# Nanobody changes against a Gemmiger GntR family transcriptional regulator

Target, a GntR family transcriptional regulator from Gemmiger: MVSYTSNEPLNPWVERTDKEVRGLLQPFNDQSALYLQVARMLEDGILRGIYPAEEQVPSTNELARVYKINPATAAKGINLLVDEGILYKRRGIGMFVAPGAAQAIAARRKAAFYNDYVIALAKEAASLGIDAEELAQMVRRAAAEKEEQG

Starting nanobody, numbered sequentially rather than by an antibody scheme: QVQLVESGGGLVQAGGSLRLSCAASGNIRYFYGMGWYRQTPGSQRELVATIMMFGGGGAGNTNYVDSVKGRFTISGDNAKNTVYLQMSSLKPEDTAVYYCNLEPLIKAGGKAYEYWGQGTQVTVSS

Predicted structure:
């Protein structure tokens, strides 16, 4: 038996039903972009390996109940990933992670990185009078700090 | 293996303040964030506040139970995997054991990892 420290959890792995988790999780607070937040959460799970290729992801109803979102919003998030080929439907069963999904997510995010982050960063820097060289140094410092943390 | 280290509880007079903290270490890949819950004897553990910390979806999003809105503030430091609960305007009914937890990503069938701290006593005297 593995012994834990004084902060050890009571039940390190627990099977929960949607009824057991009611009121525990509510990660979202921007309804105009909720379906994107759902999609990104599922992508994060895929990238981290908790949703392995060819395995089922949570259903729209499970996501809606556990995370306290409208089922239609959960469905929209899942369908976005189906449309992108990250998930696929097995009729009558549910939604599953496509082969190579983790790699596809990473490639898409890298391809979109300039538009999603760099443009906004550069625009704010310009408004503050931060020229390109100073901005580049700030980015280099931030990257070094992230590597130090792991 | 995941570990949670809690601190900050204690005895305080009504109207006072306390700051709880909880640091997570180890493999947190199964979790979106952290939360604080509280429990009095004979009752079920109740949500106090949660914050989305890990991953790309909605980082920084918070949720509170109505009875603490405007008095408690949850915040997180993703670099340290640490959550804080700033408790202000404390009332005797806030007296409870406060538990830190990791807020899980669920799997198909509603399965999730569950990790809780050992709890820290907060006692608010009148």
């Amino acid at each position: 038996m593995v012994s834990y420290t004084s902060n050890e959890p009571l039940n390190p792995w627990v099977e929960r039903t949607d009824k057991e988790v009611r009121g525990l999780l509510q990660p979202f607070n921007d309804q105009s972009a909720l379906y994107l937040q759902v999609a990104r959460m599922l992508e994060d799970g895929i990238l981290r390996g908790i949703y392995p290729a060819e395995e089922q992801v949570p259903s729209t109803n499970e996501l809606a109940r556990v995370y306290k979102i409208n089922p239609a919003t959960a469905a929209k998030g899942i369908n976005l990933l189906v449309d992108e080929g990250i998930l696929y439907k097995r009729r009558g069963i549910g939604m599953f992670v496509a082969p190579g999904a983790a790699q596809a997510i990473a490639a898409r995010r890298k391809a979109a990185f300039y538009n999603d982050y760099v443009i906004a960063l550069a625009k704010e820097a310009a408004s503050l009078g931060i020229d390109a060289e100073e901005l580049a140094q700030m980015v280099r410092r931030a990257a070094a700090e992230k590597e130090e943390q792991g | 293996q995941v570990q949670l280290v809690e601190s900050g509880g204690g005895l305080v007079q009504a109207g006072g303040s306390l700051r709880l903290s909880c640091a997570a270490s180890g493999n947190i890949r199964y979790f979106y964030g952290m939360g604080w819950y509280r429990q009095t004897p004979g009752s079920q553990r109740e949500l106090v506040a949660t914050i989305m910390m890990f991953g790309g979806g909605g980082a920084g999003n918070t949720n509170y139970v109505d009875s603490v809105k405007g008095r408690f503030t949850i915040s997180g430091d993703n670099a340290k995997n640490t959550v804080y609960l700033q408790m202000s305007s404390l009332k005797p009914e806030d007296t409870a054991v406060y538990y830190c937890n990791l807020e899980p990503l669920i799997k198909a069938g509603g399965k999730a990892y569950e990790y809780w701290g050992q709890g820290t006593q907060v006692t608010v005297s009148s």

All structures and effects on binding are computed by a model, not measured.

## Trial 1: p.Tyr32Arg/p.Ala108Val

With p.Tyr32Arg in CDR1 and p.Ala108Val in CDR3, the modelled interface deteriorates sharply. In the starting design, binder Tyr32 rests against target Met41, and Ala108 against target Gln56. The variant cannot be placed reliably. A charge beside methionine or a branched side chain in a tight space could be responsible.

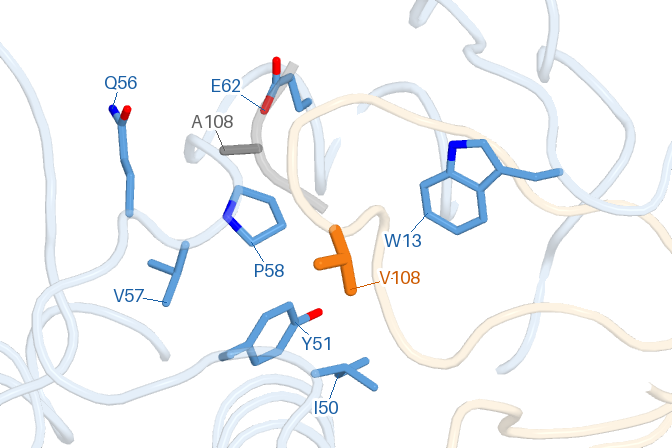
The p.Ala108Val change overlaid on the earlier pose, with the old side chain gray, the new one orange, and target residues including Gln56 and Val57 blue. Throughout, dashed lines are the polar contacts of just the one model drawn; the discussion ignores those that don't recur across predictions.

## Trial 2: p.Ile106Pro

The calculation strongly disfavors p.Ile106Pro in the starting CDR3. Binder Ile106 contacts target Pro58, Glu62, Leu63, Val66 and Tyr67, and makes backbone hydrogen bonds to Tyr51 and Tyr67. Proline restricts the backbone and lacks an amide hydrogen, which may upset this arrangement, though no dependable pose emerges to confirm it.

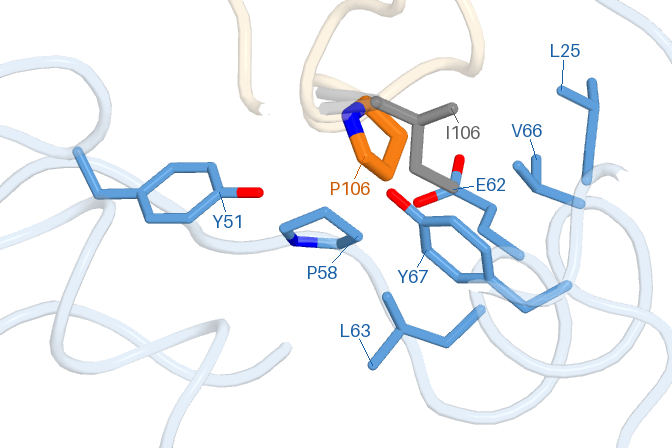
Binder p.Ile106Pro with target Tyr51, Pro58, Val66 and Tyr67.

## Trial 3: p.Lys107Tyr

Next along CDR3, p.Lys107Tyr makes the modelled interface much worse. Binder Lys107 lies against target Trp13, and a flexible, cationic chain generally suits an indole ring. The stiffer tyrosine may fit poorly, but its placement is too uncertain to tell.

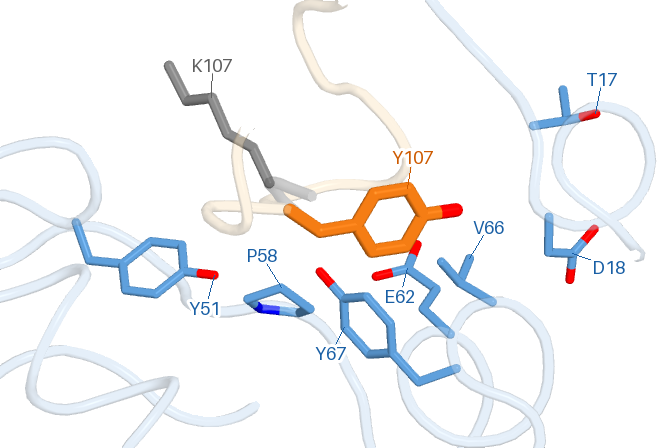
Binder p.Lys107Tyr overlaid on the earlier pose, with target Thr17, Asp18 and Tyr67.

## Trial 4: p.Tyr32Lys/p.Ile106Val

Pairing p.Tyr32Lys in CDR1 with p.Ile106Val in CDR3 is heavily disfavored, and no reliable complex results. Lysine again puts a charge where tyrosine meets target Met41, while valine shortens the side chain facing target Leu63 and Val66. Either could cost hydrophobic contact.

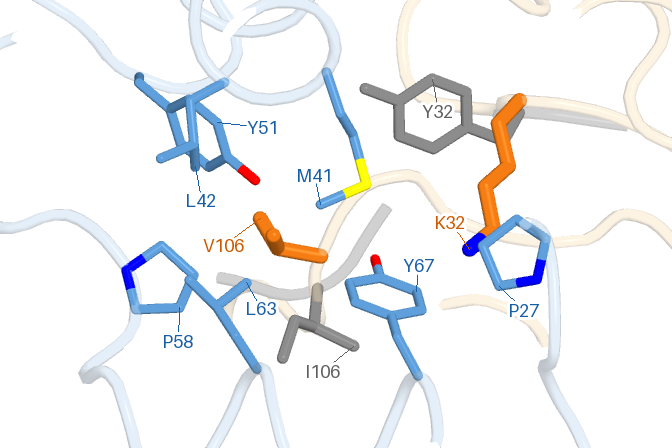
Binder p.Tyr32Lys/p.Ile106Val overlaid on the earlier pose, with target Met41, Leu63 and Tyr67.

## Trial 5: p.Pro104Ala/p.Lys107Arg

The modelled interface deteriorates greatly with the CDR3 pair p.Pro104Ala/p.Lys107Arg. Binder Pro104 makes a backbone hydrogen bond to target Tyr67, and Lys107 touches target Trp13. Alanine might loosen the loop, and arginine reshapes the charged tip, but there is no trustworthy pose to inspect. The starting sequence remains the working design.

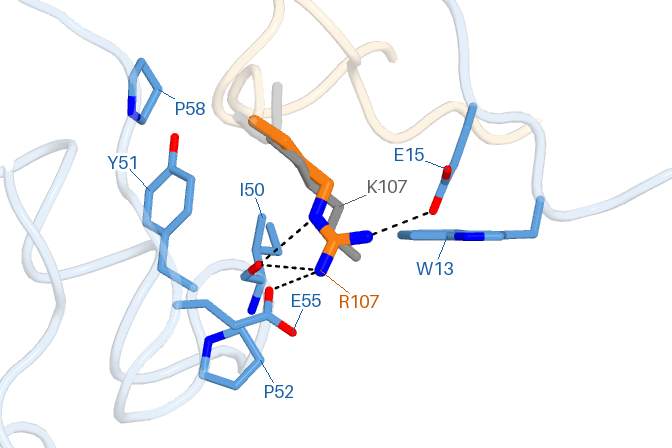
Binder p.Lys107Arg with target Trp13, Glu15 and Glu55.

## Trial 6: p.Glu103Ile/p.Lys111Gln

With p.Glu103Ile/p.Lys111Gln in CDR3, the modelled interface improves, and both changes enter the working design. Binder Glu103 only grazes target Leu24 and Leu25, whereas Ile103 settles against target Pro27. Position 111 touches target Glu15 before and after.

The pose shifts: binder Tyr32 gains packing and a hydrogen bond with target Asp44, and binder Thr50 bonds to the Pro27 backbone. Binder Asn61 and Tyr113 release target Asn29 and Pro12, respectively. Replacing a carboxylate near a nonpolar patch plausibly helps, although neither change is tested alone.

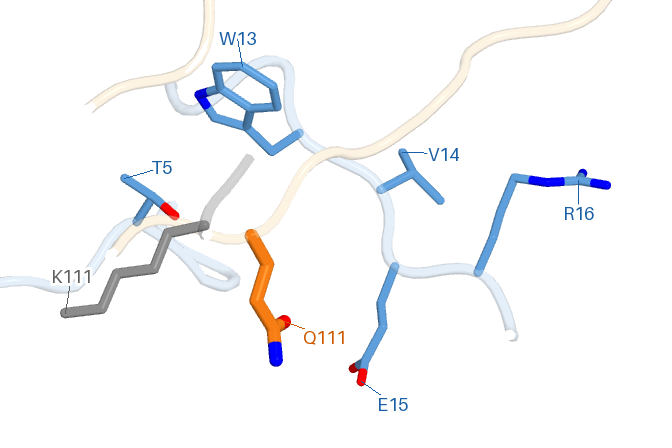
Binder p.Lys111Gln with target Trp13, Glu15 and Arg16.

## Trial 7: p.Met52Leu/p.Tyr113Ile

Combining p.Met52Leu in CDR2 with p.Tyr113Ile in CDR3 is about neutral in the calculation, and neither is kept. Leu52 retains methionine's contact with target Pro27 but not Phe28, and Ile113 gives up target Val14. In the shifted pose, binder Thr50 leaves Pro27 and binder Lys69 loses its salt bridge to target Asp30. The contacts do not explain why these losses cost so little.

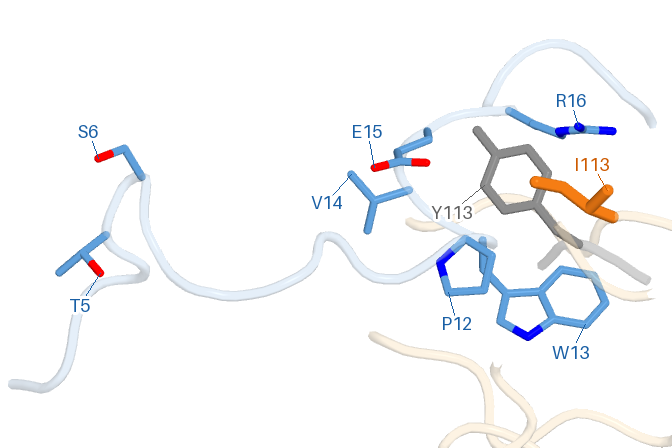
Binder p.Tyr113Ile with target Pro12, Trp13 and Val14.

## Trial 8: p.Arg29Glu/p.Pro104Trp

The calculation is largely indifferent to p.Arg29Glu in CDR1 with p.Pro104Trp in CDR3, so the working design stands. Both positions keep their backbone hydrogen bonds, to target Arg48 and Tyr67 respectively, which may explain the tolerance of such different side chains. The pose shifts, with lost contacts including binder position 29 against target Ile50 and binder Ile106 against target Leu63.

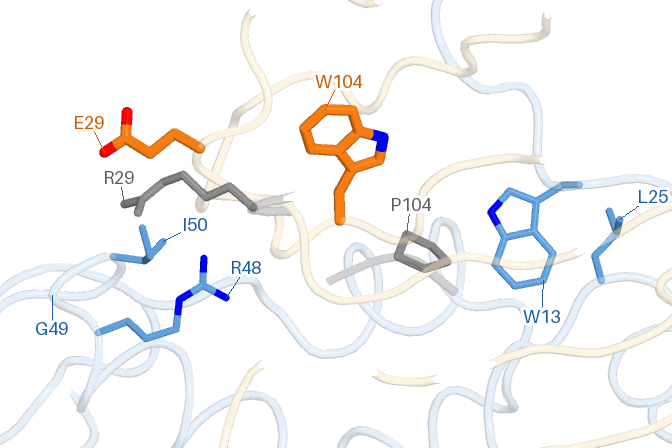
Binder p.Arg29Glu/p.Pro104Trp with target Trp13, Leu25, Arg48 and Ile50.

## Trial 9: p.Met52Tyr

On its own, p.Met52Tyr in CDR2 is disfavored. Methionine's packing against target Pro27 and Phe28 gives way to a tyrosine hydrogen bond with target Asp44. Meanwhile binder Tyr32 loses Asp44, and binder Thr50 loses its bond to Pro27. The new bond appears to displace existing interactions instead of adding to them.

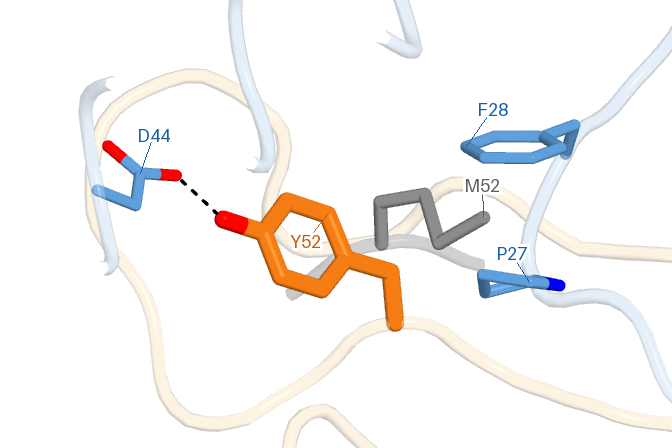
Binder p.Met52Tyr with target Pro27, Phe28 and Asp44.

## Trial 10: p.Tyr30Phe/p.Phe31Tyr

The CDR1 exchange p.Tyr30Phe/p.Phe31Tyr brings a large deterioration in the modelled interface. The nanobody adopts a different pose, moving position 30 from target Pro12 and Ile50 to Pro58, Glu62, Val66 and Tyr67, the patch binder Ile106 occupies in the working design. Position 31 loses target Pro12 and its backbone bond to Arg48, and merely brushes Ile50. Why relocating a hydroxyl has this effect is unclear.

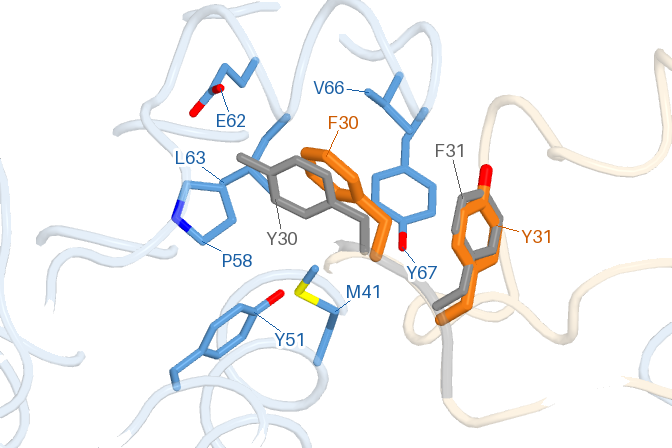
Binder p.Tyr30Phe/p.Phe31Tyr, the old binder overlaid on the new pose, with target Pro58, Glu62, Val66 and Tyr67.

## Trial 11: p.Gly57Leu/p.Gly109Asp

Together, p.Gly57Leu in CDR2 and p.Gly109Asp in CDR3 are strongly disfavored by the calculation. Leu57 packs against target Arg40, which glycine hardly reaches, but Asp109 loses the backbone hydrogen bond to target Glu62. As the pose shifts, binder Met52 leaves target Pro27 and Phe28, and binder Tyr32 trades packing on target Asp44 for Tyr67. Repulsion between Asp109 and Glu62 is one possible cause; lost flexibility at either glycine is another.

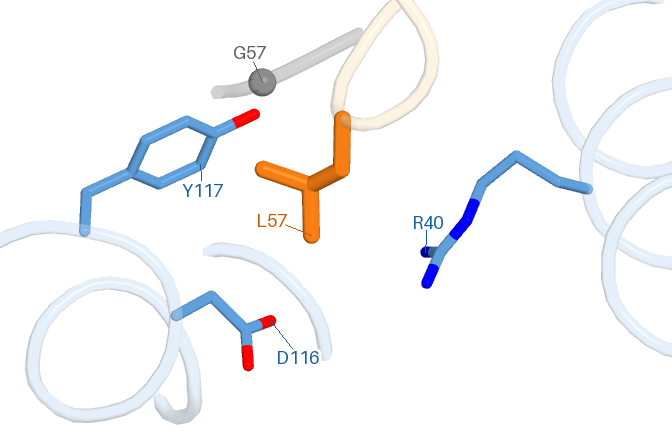
Binder p.Gly57Leu with target Arg40, Asp116 and Tyr117.

## Trial 12: p.Pro104Trp/p.Gly109Tyr

Under p.Pro104Trp/p.Gly109Tyr, the modelled interface deteriorates severely. The original CDR3 residues make backbone bonds to target Tyr67 and Glu62, while the variant has no credible pose. Since Trp104 is tolerated in trial 8, suspicion falls on bulk at 109, though the pairing itself could matter.

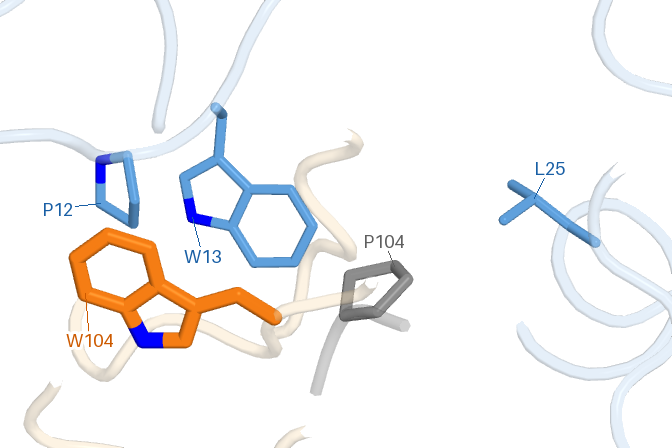
Binder p.Pro104Trp overlaid on the earlier pose, with target Pro12, Trp13 and Leu25.

## Trial 13: p.Tyr113Asp

The single CDR3 change p.Tyr113Asp is heavily disfavored and leaves the pose unresolved. Binder Tyr113 rests on target Val14, yet isoleucine loses that contact in trial 7 without evident cost. Aspartate's charge or an effect on loop shape therefore seems a likelier cause than the missing ring.

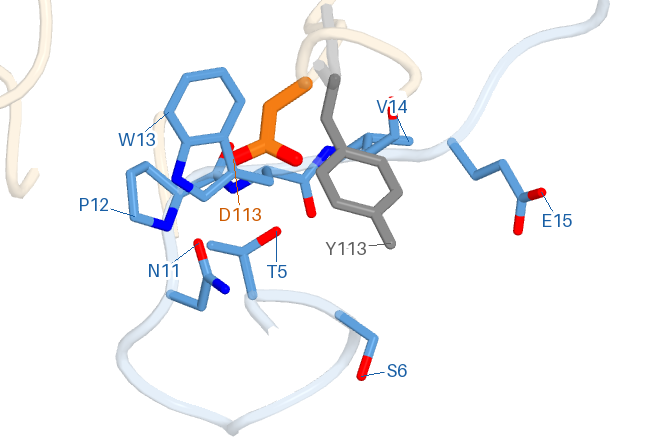
Binder p.Tyr113Asp overlaid on the earlier pose, with target Pro12, Val14 and Glu15.

## Trial 14: p.Ile106Pro

Made alongside Ile103 and Gln111, p.Ile106Pro is favored by the calculation and joins the working design. Proline keeps the backbone bond to target Tyr51 and the packing against Pro58, Val66 and Tyr67, while giving up Glu62, Leu63 and the bond to Tyr67. The pose shifts, bringing binder Pro104 against target Val66.

The same change is strongly disfavored in trial 2, and only positions 103 and 111 differ. They may set up a CDR3 conformation that proline can stiffen, so a rejected change can deserve another test once its neighbors change.

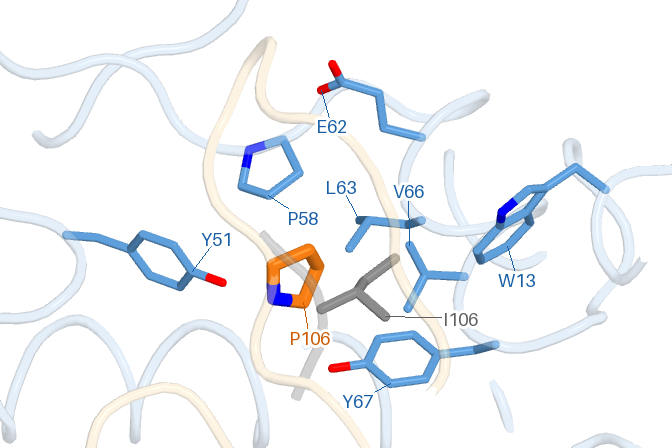
Binder p.Ile106Pro among target Tyr51, Pro58, Leu63, Val66 and Tyr67.

## Trial 15: p.Ala108Leu

The modelled interface deteriorates with p.Ala108Leu in CDR3. Alanine touches target Gln56 and Val57, but leucine keeps only Gln56, and neighboring binder Gly109 loses its backbone bond to target Glu62. The larger side chain probably props the loop away from the surface.

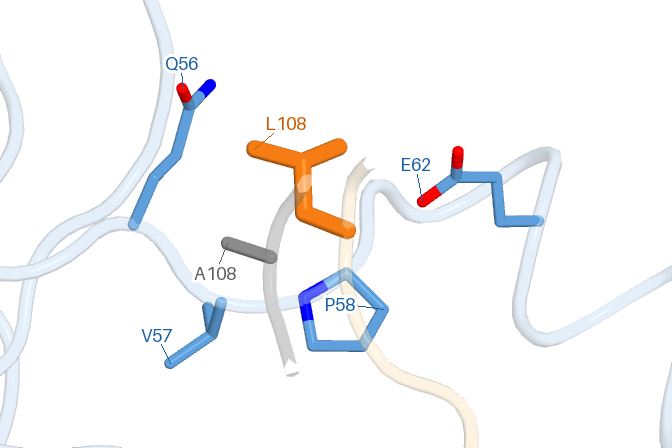
Binder p.Ala108Leu with target Gln56, Val57, Pro58 and Glu62.

## Trial 16: p.Phe31Leu/p.Phe54Ile

The calculation disfavors p.Phe31Leu in CDR1 combined with p.Phe54Ile in CDR2. Both phenylalanines make backbone hydrogen bonds to target Arg48; Leu31 only skims that residue, and Ile54 packs against it without the bond. The shifted nanobody gains framework contacts with target Leu24, but binder Thr50, Gly56 and Asn63 lose interactions with target Pro27, Arg40 and Phe28, respectively. One or both rings may help position the backbone.

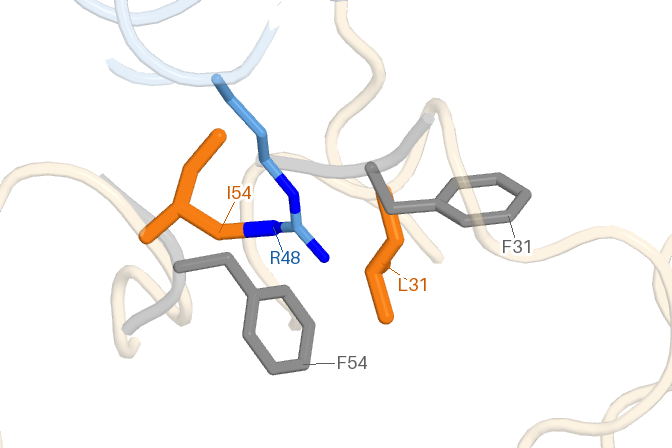
Binder p.Phe31Leu/p.Phe54Ile with target Arg48.

## Final design: p.Glu103Ile/p.Ile106Pro/p.Lys111Gln

The best design comes from trial 14. Its interface is confidently predicted, and the calculation favors it far above the start.

Final sequence: QVQLVESGGGLVQAGGSLRLSCAASGNIRYFYGMGWYRQTPGSQRELVATIMMFGGGGAGNTNYVDSVKGRFTISGDNAKNTVYLQMSSLKPEDTAVYYCNLIPLPKAGGQAYEYWGQGTQVTVSS

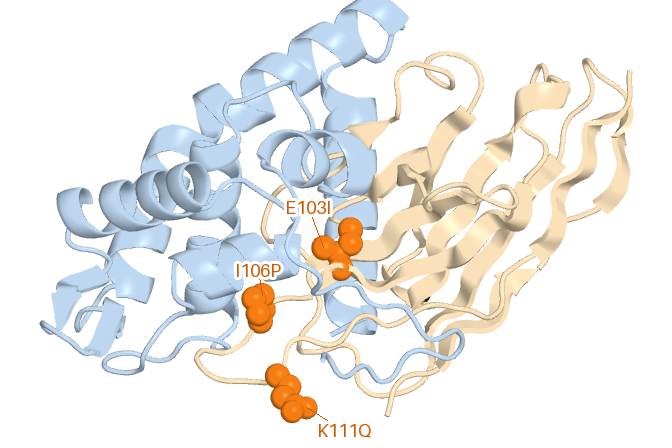
The whole final complex, target pale blue and binder pale orange, with side chains that differ from the start as orange spheres.

## What the target wants from a binder

The predictions favor a largely nonpolar CDR3 stretch: Ile103 against target Pro27 and Tyr67, Leu105 against target Met41, Ile50 and Tyr51, and Pro106 against target Pro58, Val66 and Tyr67. That proline is favored only with Ile103 and Gln111 present. Small residues appear to suit binder positions 108 and 109, beside target Gln56, Val57 and Glu62.

Elsewhere, the predictions favor keeping binder Tyr32, whose ring and hydroxyl suit target Met41 and Asp44, and a flexible hydrophobe at 52 near target Pro27. Backbone bonds from binder positions 29, 31 and 54 hold target Arg48.

The single changes to avoid, by these calculations, are tyrosine at binder position 52 or 107, leucine at 108 and aspartate at 113. Positive charge at 32, replacing Gly57 or Gly109, and altering the aromatics at 30, 31 and 54 also look unfavorable, though that evidence comes only from paired changes.